Biochemist: The target is adenylate kinase from Comamonadaceae.

Target sequence: MAHCLIFLIGLHGVGKSTIGQALVPHGYRHISLGDLGRLLRRRRIPDGFTLRFLRLLAAHEPGERMSAKLVDALHGEIGQHNAHVPLVVDGFPAEPYQVMGLPAGCTLIHLTCPDPERMQRLAARSETTRRKWGADAAESRRDRQLGAVIEAAQERTDMRTLEIPNLGLPQQVAATIAALATQVQRQRVVFSETVFASR

Starting minibinder: RRFTVDLPETATGGEVKYLYPDATLTVRPIPSDDPDVLRHELILKKPGEPPRFAVLDWNVKAGTTEVSPARRSR

Structural biologist: All structures and binding outcomes here come from computer predictions, not measurements.

Biochemist: Is the binder edit P8V neutral as far as binding goes?

Structural biologist: Yes, it's predicted to be neutral. The binder's loop residue Pro8 rests on target Ala179, and valine also reaches Leu180 and Arg186. Binder Thr10 gains a hydrogen bond to target Thr176, while binder Glu9 loses its backbone bond to target Gln185. These shifts may cancel, and the starting sequence remains the working design.

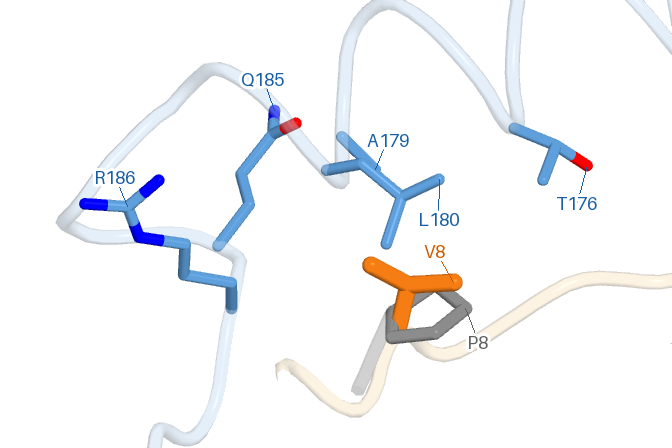
P8V near target Ala179, Leu180 and Arg186, with the old side chain gray, the new one orange and target residues blue. Only one of the repeated predictions is pictured each time, with dashes for its possible hydrogen bonds; some don't hold up in repeat predictions, and the text doesn't count them.

Biochemist: What would you expect from L44K with R52Y?

Structural biologist: Expect roughly unchanged binding. Tyrosine keeps binder Arg52's packing against target Phe196, Ala197 and Ser198 but gives up its salt bridge to Glu193. The binder's new Lys44 forms one with that same glutamate, perhaps compensating. Neither edit is kept.

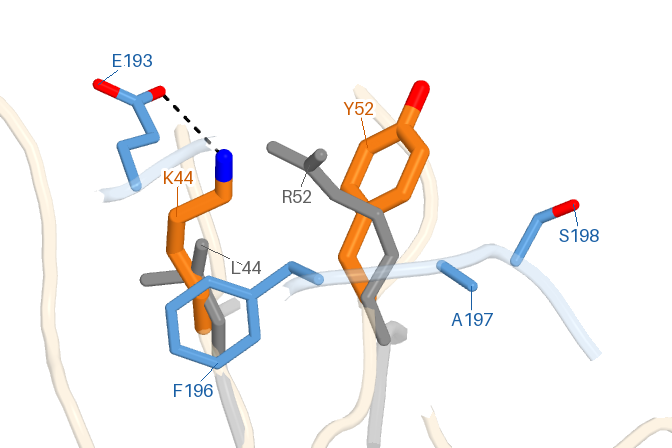
L44K and R52Y beside target Glu193, Phe196, Ala197 and Ser198.

Biochemist: Does P8E strengthen the binder's hold?

Structural biologist: No, predicted binding gets much weaker. Glutamate trades target Ala179 for a salt bridge with Arg186, while binder Asp6 loses its packing on that arginine and its bridge to target Arg160. A charge may sit poorly by the nonpolar alanine and pull the loop aside. Proline stays.

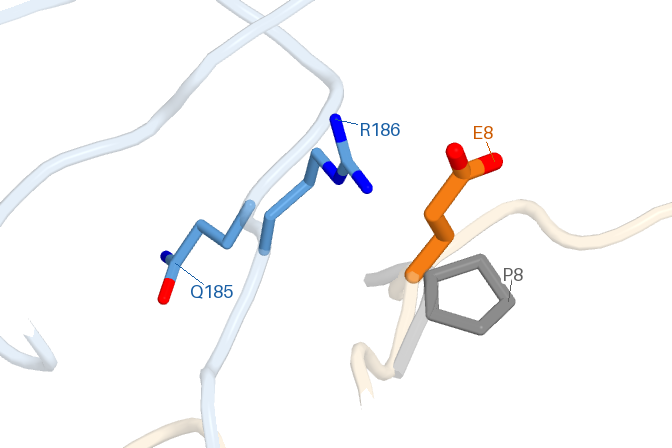
P8E near target Gln185 and Arg186, with the old binder superimposed on the new pose.

Biochemist: Is E15F an upgrade over the working design?

Structural biologist: No, it's modelled as a sideways move. Binder Glu15 lies against target Pro165, and phenylalanine does the same without finding another partner for its ring. The edit is dropped.

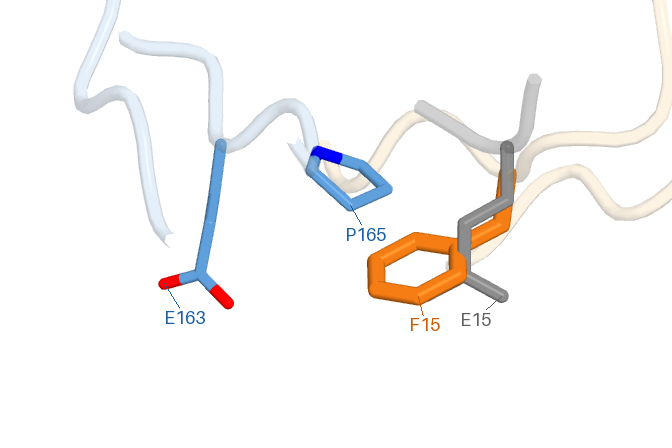
E15F beside target Glu163 and Pro165.

Biochemist: Is D6I with A70V a neutral change?

Structural biologist: No, it's predicted to be beneficial. Asp6, on the binder's first strand, forms salt bridges with target Arg160, Arg186 and Arg188. Isoleucine gives those up and packs against target Leu180, Gln183 and Arg188, while binder Glu9 takes over pairing with Arg186. Binder Ala70 only grazes target Ala197, and valine there has no lasting contact. Nonpolar packing at position 6 is a plausible cause, though this mutant can't separate the edits. Both enter the working design.

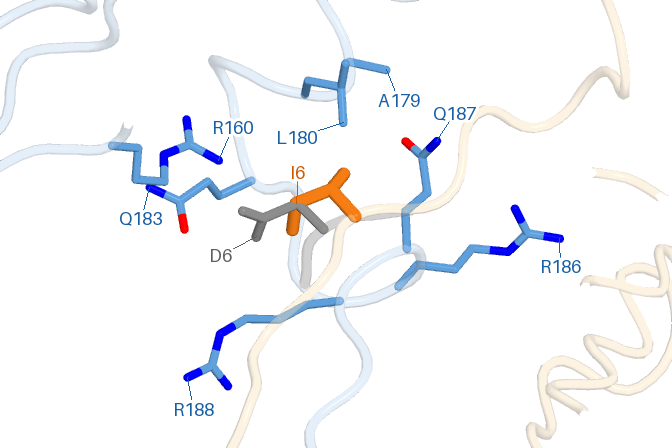
D6I among target Arg160, Leu180, Gln183, Arg186 and Arg188.

Biochemist: What should I expect from F53Y?

Structural biologist: Expect about the same binding. Phe53, on the binder's fifth strand, just brushes target Phe196, and tyrosine adds only a glancing contact with Ala197. The hydroxyl seems to have little to do, and the edit isn't kept.

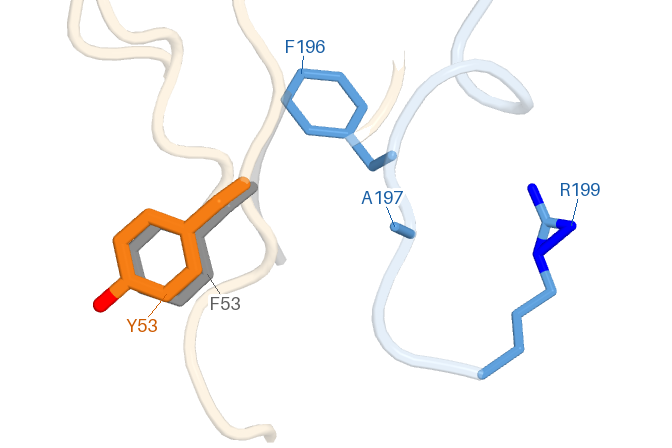
F53Y near target Phe196, Ala197 and Arg199.

Biochemist: Do I6S and L42P tighten the grip?

Structural biologist: No, computed binding gets weaker. Serine keeps isoleucine's contact with target Leu180 but loses Gln183 and Arg188. Binder Pro42 still meets target Phe191 and Phe196, as leucine does, but proline lacks the amide hydrogen used in strand pairing. Lost packing or a disturbed fourth strand could be responsible, and both edits are discarded.

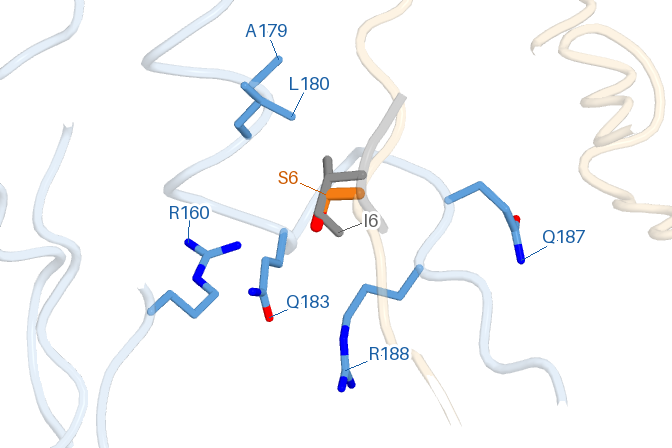
I6S beside target Leu180, Gln183 and Arg188.

Biochemist: Is T12Y an upgrade for binding?

Structural biologist: Yes, it's a predicted upgrade. The binder's loop residue Thr12 hardly reaches target Gln172. Tyrosine lies against target Ile164, Val173 and Thr176 and hydrogen-bonds to the backbone of Pro165. Its ring apparently covers a largely nonpolar patch between strand and helix while its hydroxyl finds a polar partner. Binder Pro8 and Thr10 also gain packing along that helix. T12Y joins the working design.

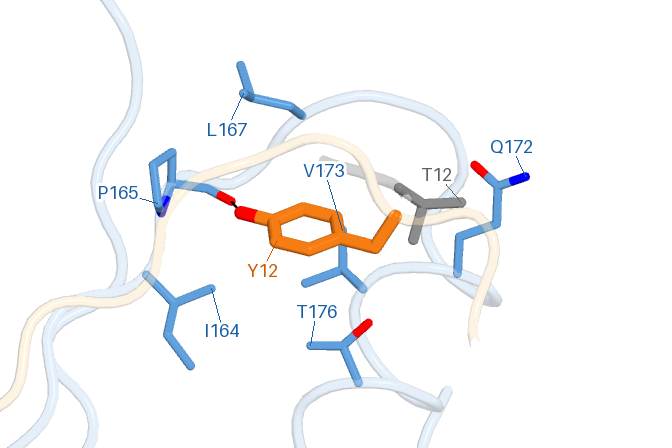
T12Y among target Ile164, Pro165, Gln172, Val173 and Thr176.

Biochemist: Are Y12T and L19P neutral together?

Structural biologist: No, they're predicted to be highly detrimental, and both are rejected. No reliable bound arrangement emerges, so I can't describe new contacts. The mutant removes the tyrosine along with binder Leu19, which packs against target Gln154 and Thr161 and pairs with the latter's backbone. Since the previous working design docks with threonine at 12, I suspect proline disrupts that strand pairing.

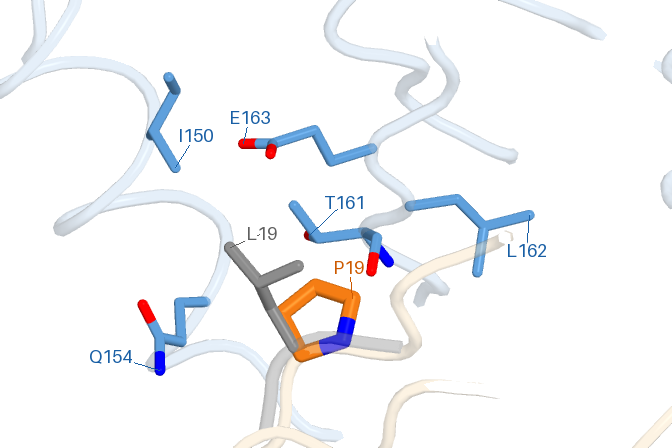
L19P superimposed on the earlier design's pose, near target Gln154, Thr161 and Glu163.

Biochemist: What would you expect with Y18F and F53L?

Structural biologist: Expect weaker binding, likely. Phenylalanine keeps binder Tyr18's contact with target Leu162 and adds Leu180, while binder position 53 still only skims target Val195 and Phe196. Binder Pro8 loses target Thr176 and Ala179, but other contacts appear, so the cause is unclear. Neither edit carries forward.

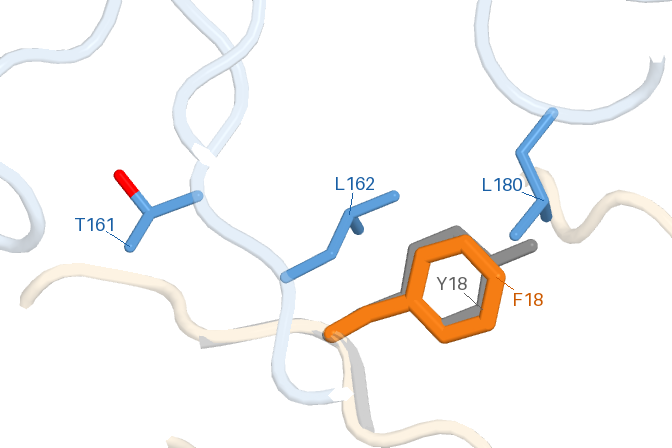
Y18F beside target Thr161, Leu162 and Leu180.

Biochemist: Does P8H with L19H strengthen binding?

Structural biologist: No, modelled binding weakens. Binder Pro8 touches target Thr176, Ala179 and Leu180, whereas histidine retains only Thr176. Binder His19 preserves the backbone bond and packing with target Thr161 but loses Gln154. The more polar rings may fit less snugly at either site. The working design stands.

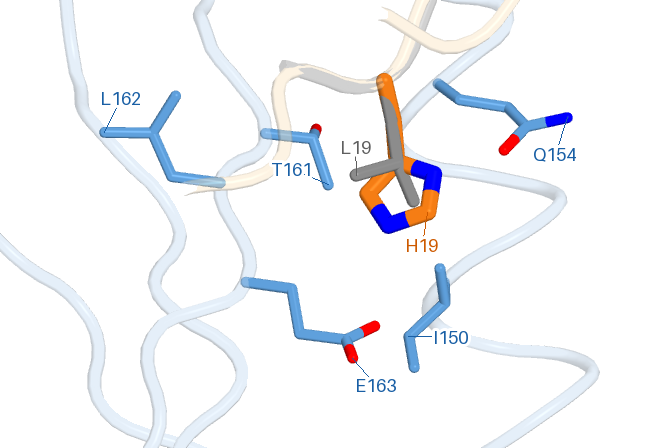
L19H near target Gln154, Thr161 and Glu163.

Biochemist: Is T4W plus T10S an upgrade?

Structural biologist: No, it's a large predicted downgrade. Binder Thr4 contacts target Val190, and tryptophan adds Arg160 and Arg188. Serine, however, loses binder Thr10's packing on target Ala175 and hydrogen bond to Thr176, and binder Pro8 and Tyr12 shed some packing too. Either the added bulk or the missing methyl group might unseat this loop. Neither edit stays.

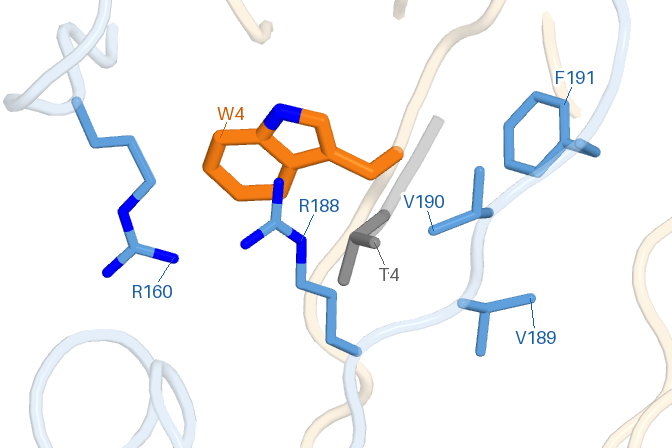
T4W beside target Arg160, Arg188 and Val190.

Biochemist: Is Y12L with L44M neutral for binding?

Structural biologist: No, the prediction is that it's detrimental. Leucine merely brushes target Thr176, losing tyrosine's packing and its hydrogen bond, and binder Thr10 comes away from the helix. Binder Met44 keeps the existing contacts with target Glu193 and Phe196. That suggests position 12 without isolating it, and both edits are dropped.

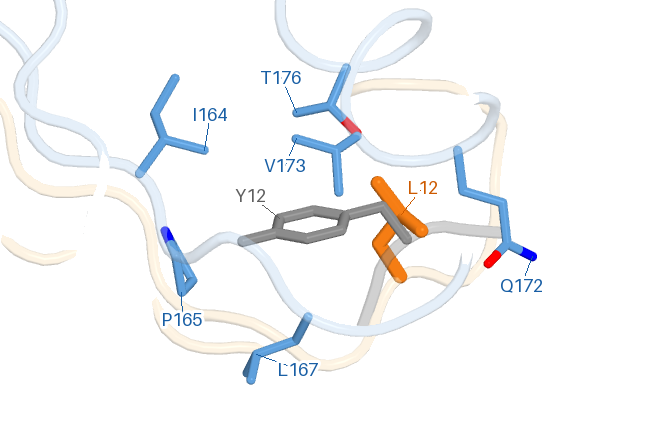
Y12L among target Ile164, Pro165, Val173 and Thr176.

Biochemist: What would you expect if F3P and L19Q were applied?

Structural biologist: Expect much weaker binding, probably. This mutant can't be placed on the target with confidence. In the working design, binder Phe3 pairs with target Phe191's backbone and nestles against Phe191, Glu193 and Phe196, while binder Leu19 pairs with target Thr161. Proline could break the first strand's pairing, and glutamine could loosen the second strand's packing. Neither is adopted.

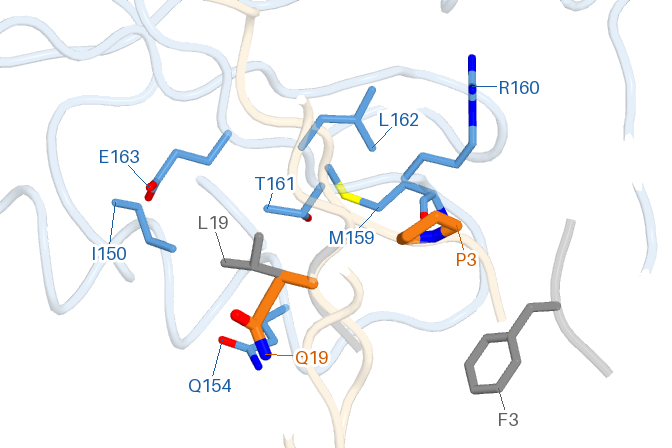
The F3P, L19Q mutant superimposed on the earlier design's pose, with target Gln154, Thr161 and Glu163.

Biochemist: Do P8E and K17L strengthen the hold?

Structural biologist: No, predicted binding falls sharply, with no trustworthy complex to inspect. Binder Lys17 has a backbone bond and a salt bridge to target Glu163, and leucine can't supply that charge. But P8E alone is already very damaging in the starting design, so the cost of K17L is uncertain. Both are set aside.

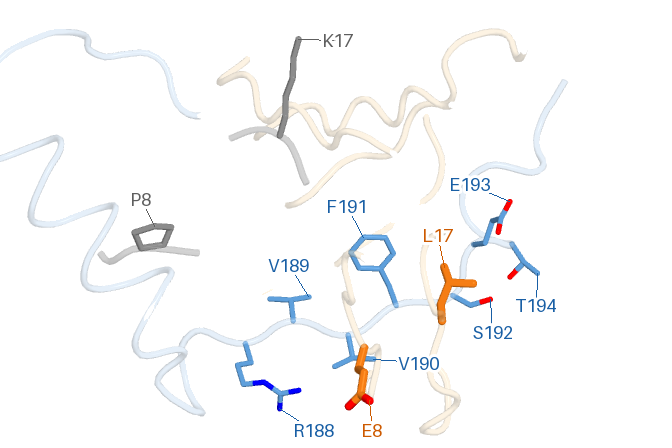
The P8E, K17L mutant superimposed on the earlier design's pose, with target Arg188, Val189, Phe191 and Glu193.

Biochemist: Which design comes out best overall?

Structural biologist: The one carrying D6I, T12Y and A70V. It's predicted to bind better than the start, with a confidently modelled interface.

Its sequence: RRFTVILPETAYGGEVKYLYPDATLTVRPIPSDDPDVLRHELILKKPGEPPRFAVLDWNVKAGTTEVSPVRRSR

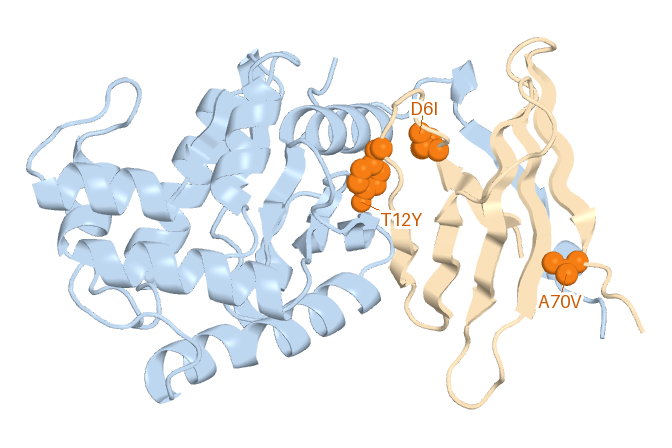
The final complex, with the target pale blue, the binder pale orange and side chains that differ from the start as orange spheres.

Biochemist: So what does this target want from a binder?

Structural biologist: The predictions favor backbone pairing along its exposed strands. Binder Phe3 and Val5 pair with target Phe191 and Val189, while binder Lys17 and Leu19 pair with target Glu163 and Thr161. The best design keeps an aromatic ring at 3, a positive charge at 17 and an aliphatic side chain at 19. Binder Leu25, Leu42, Leu44 and Val67 provide nonpolar cover for target Phe191 and Phe196, with binder Lys46 and Arg52 balancing target Glu193.

Along the target helix bearing Thr176 and Leu180, the clearest preference is tyrosine at binder position 12, offering both a broad ring and a hydrogen bond. The predictions also favor a compact nonpolar residue at 8 and, on the less certain evidence of paired edits, isoleucine at 6 and threonine at 10.

They argue against glutamate at 8 and, again from paired edits, prolines in the binder's strands. Extra contacts alone aren't enough: the predictions favor side chains that reach unused surface while leaving the strand pairing and the neighboring loop seated.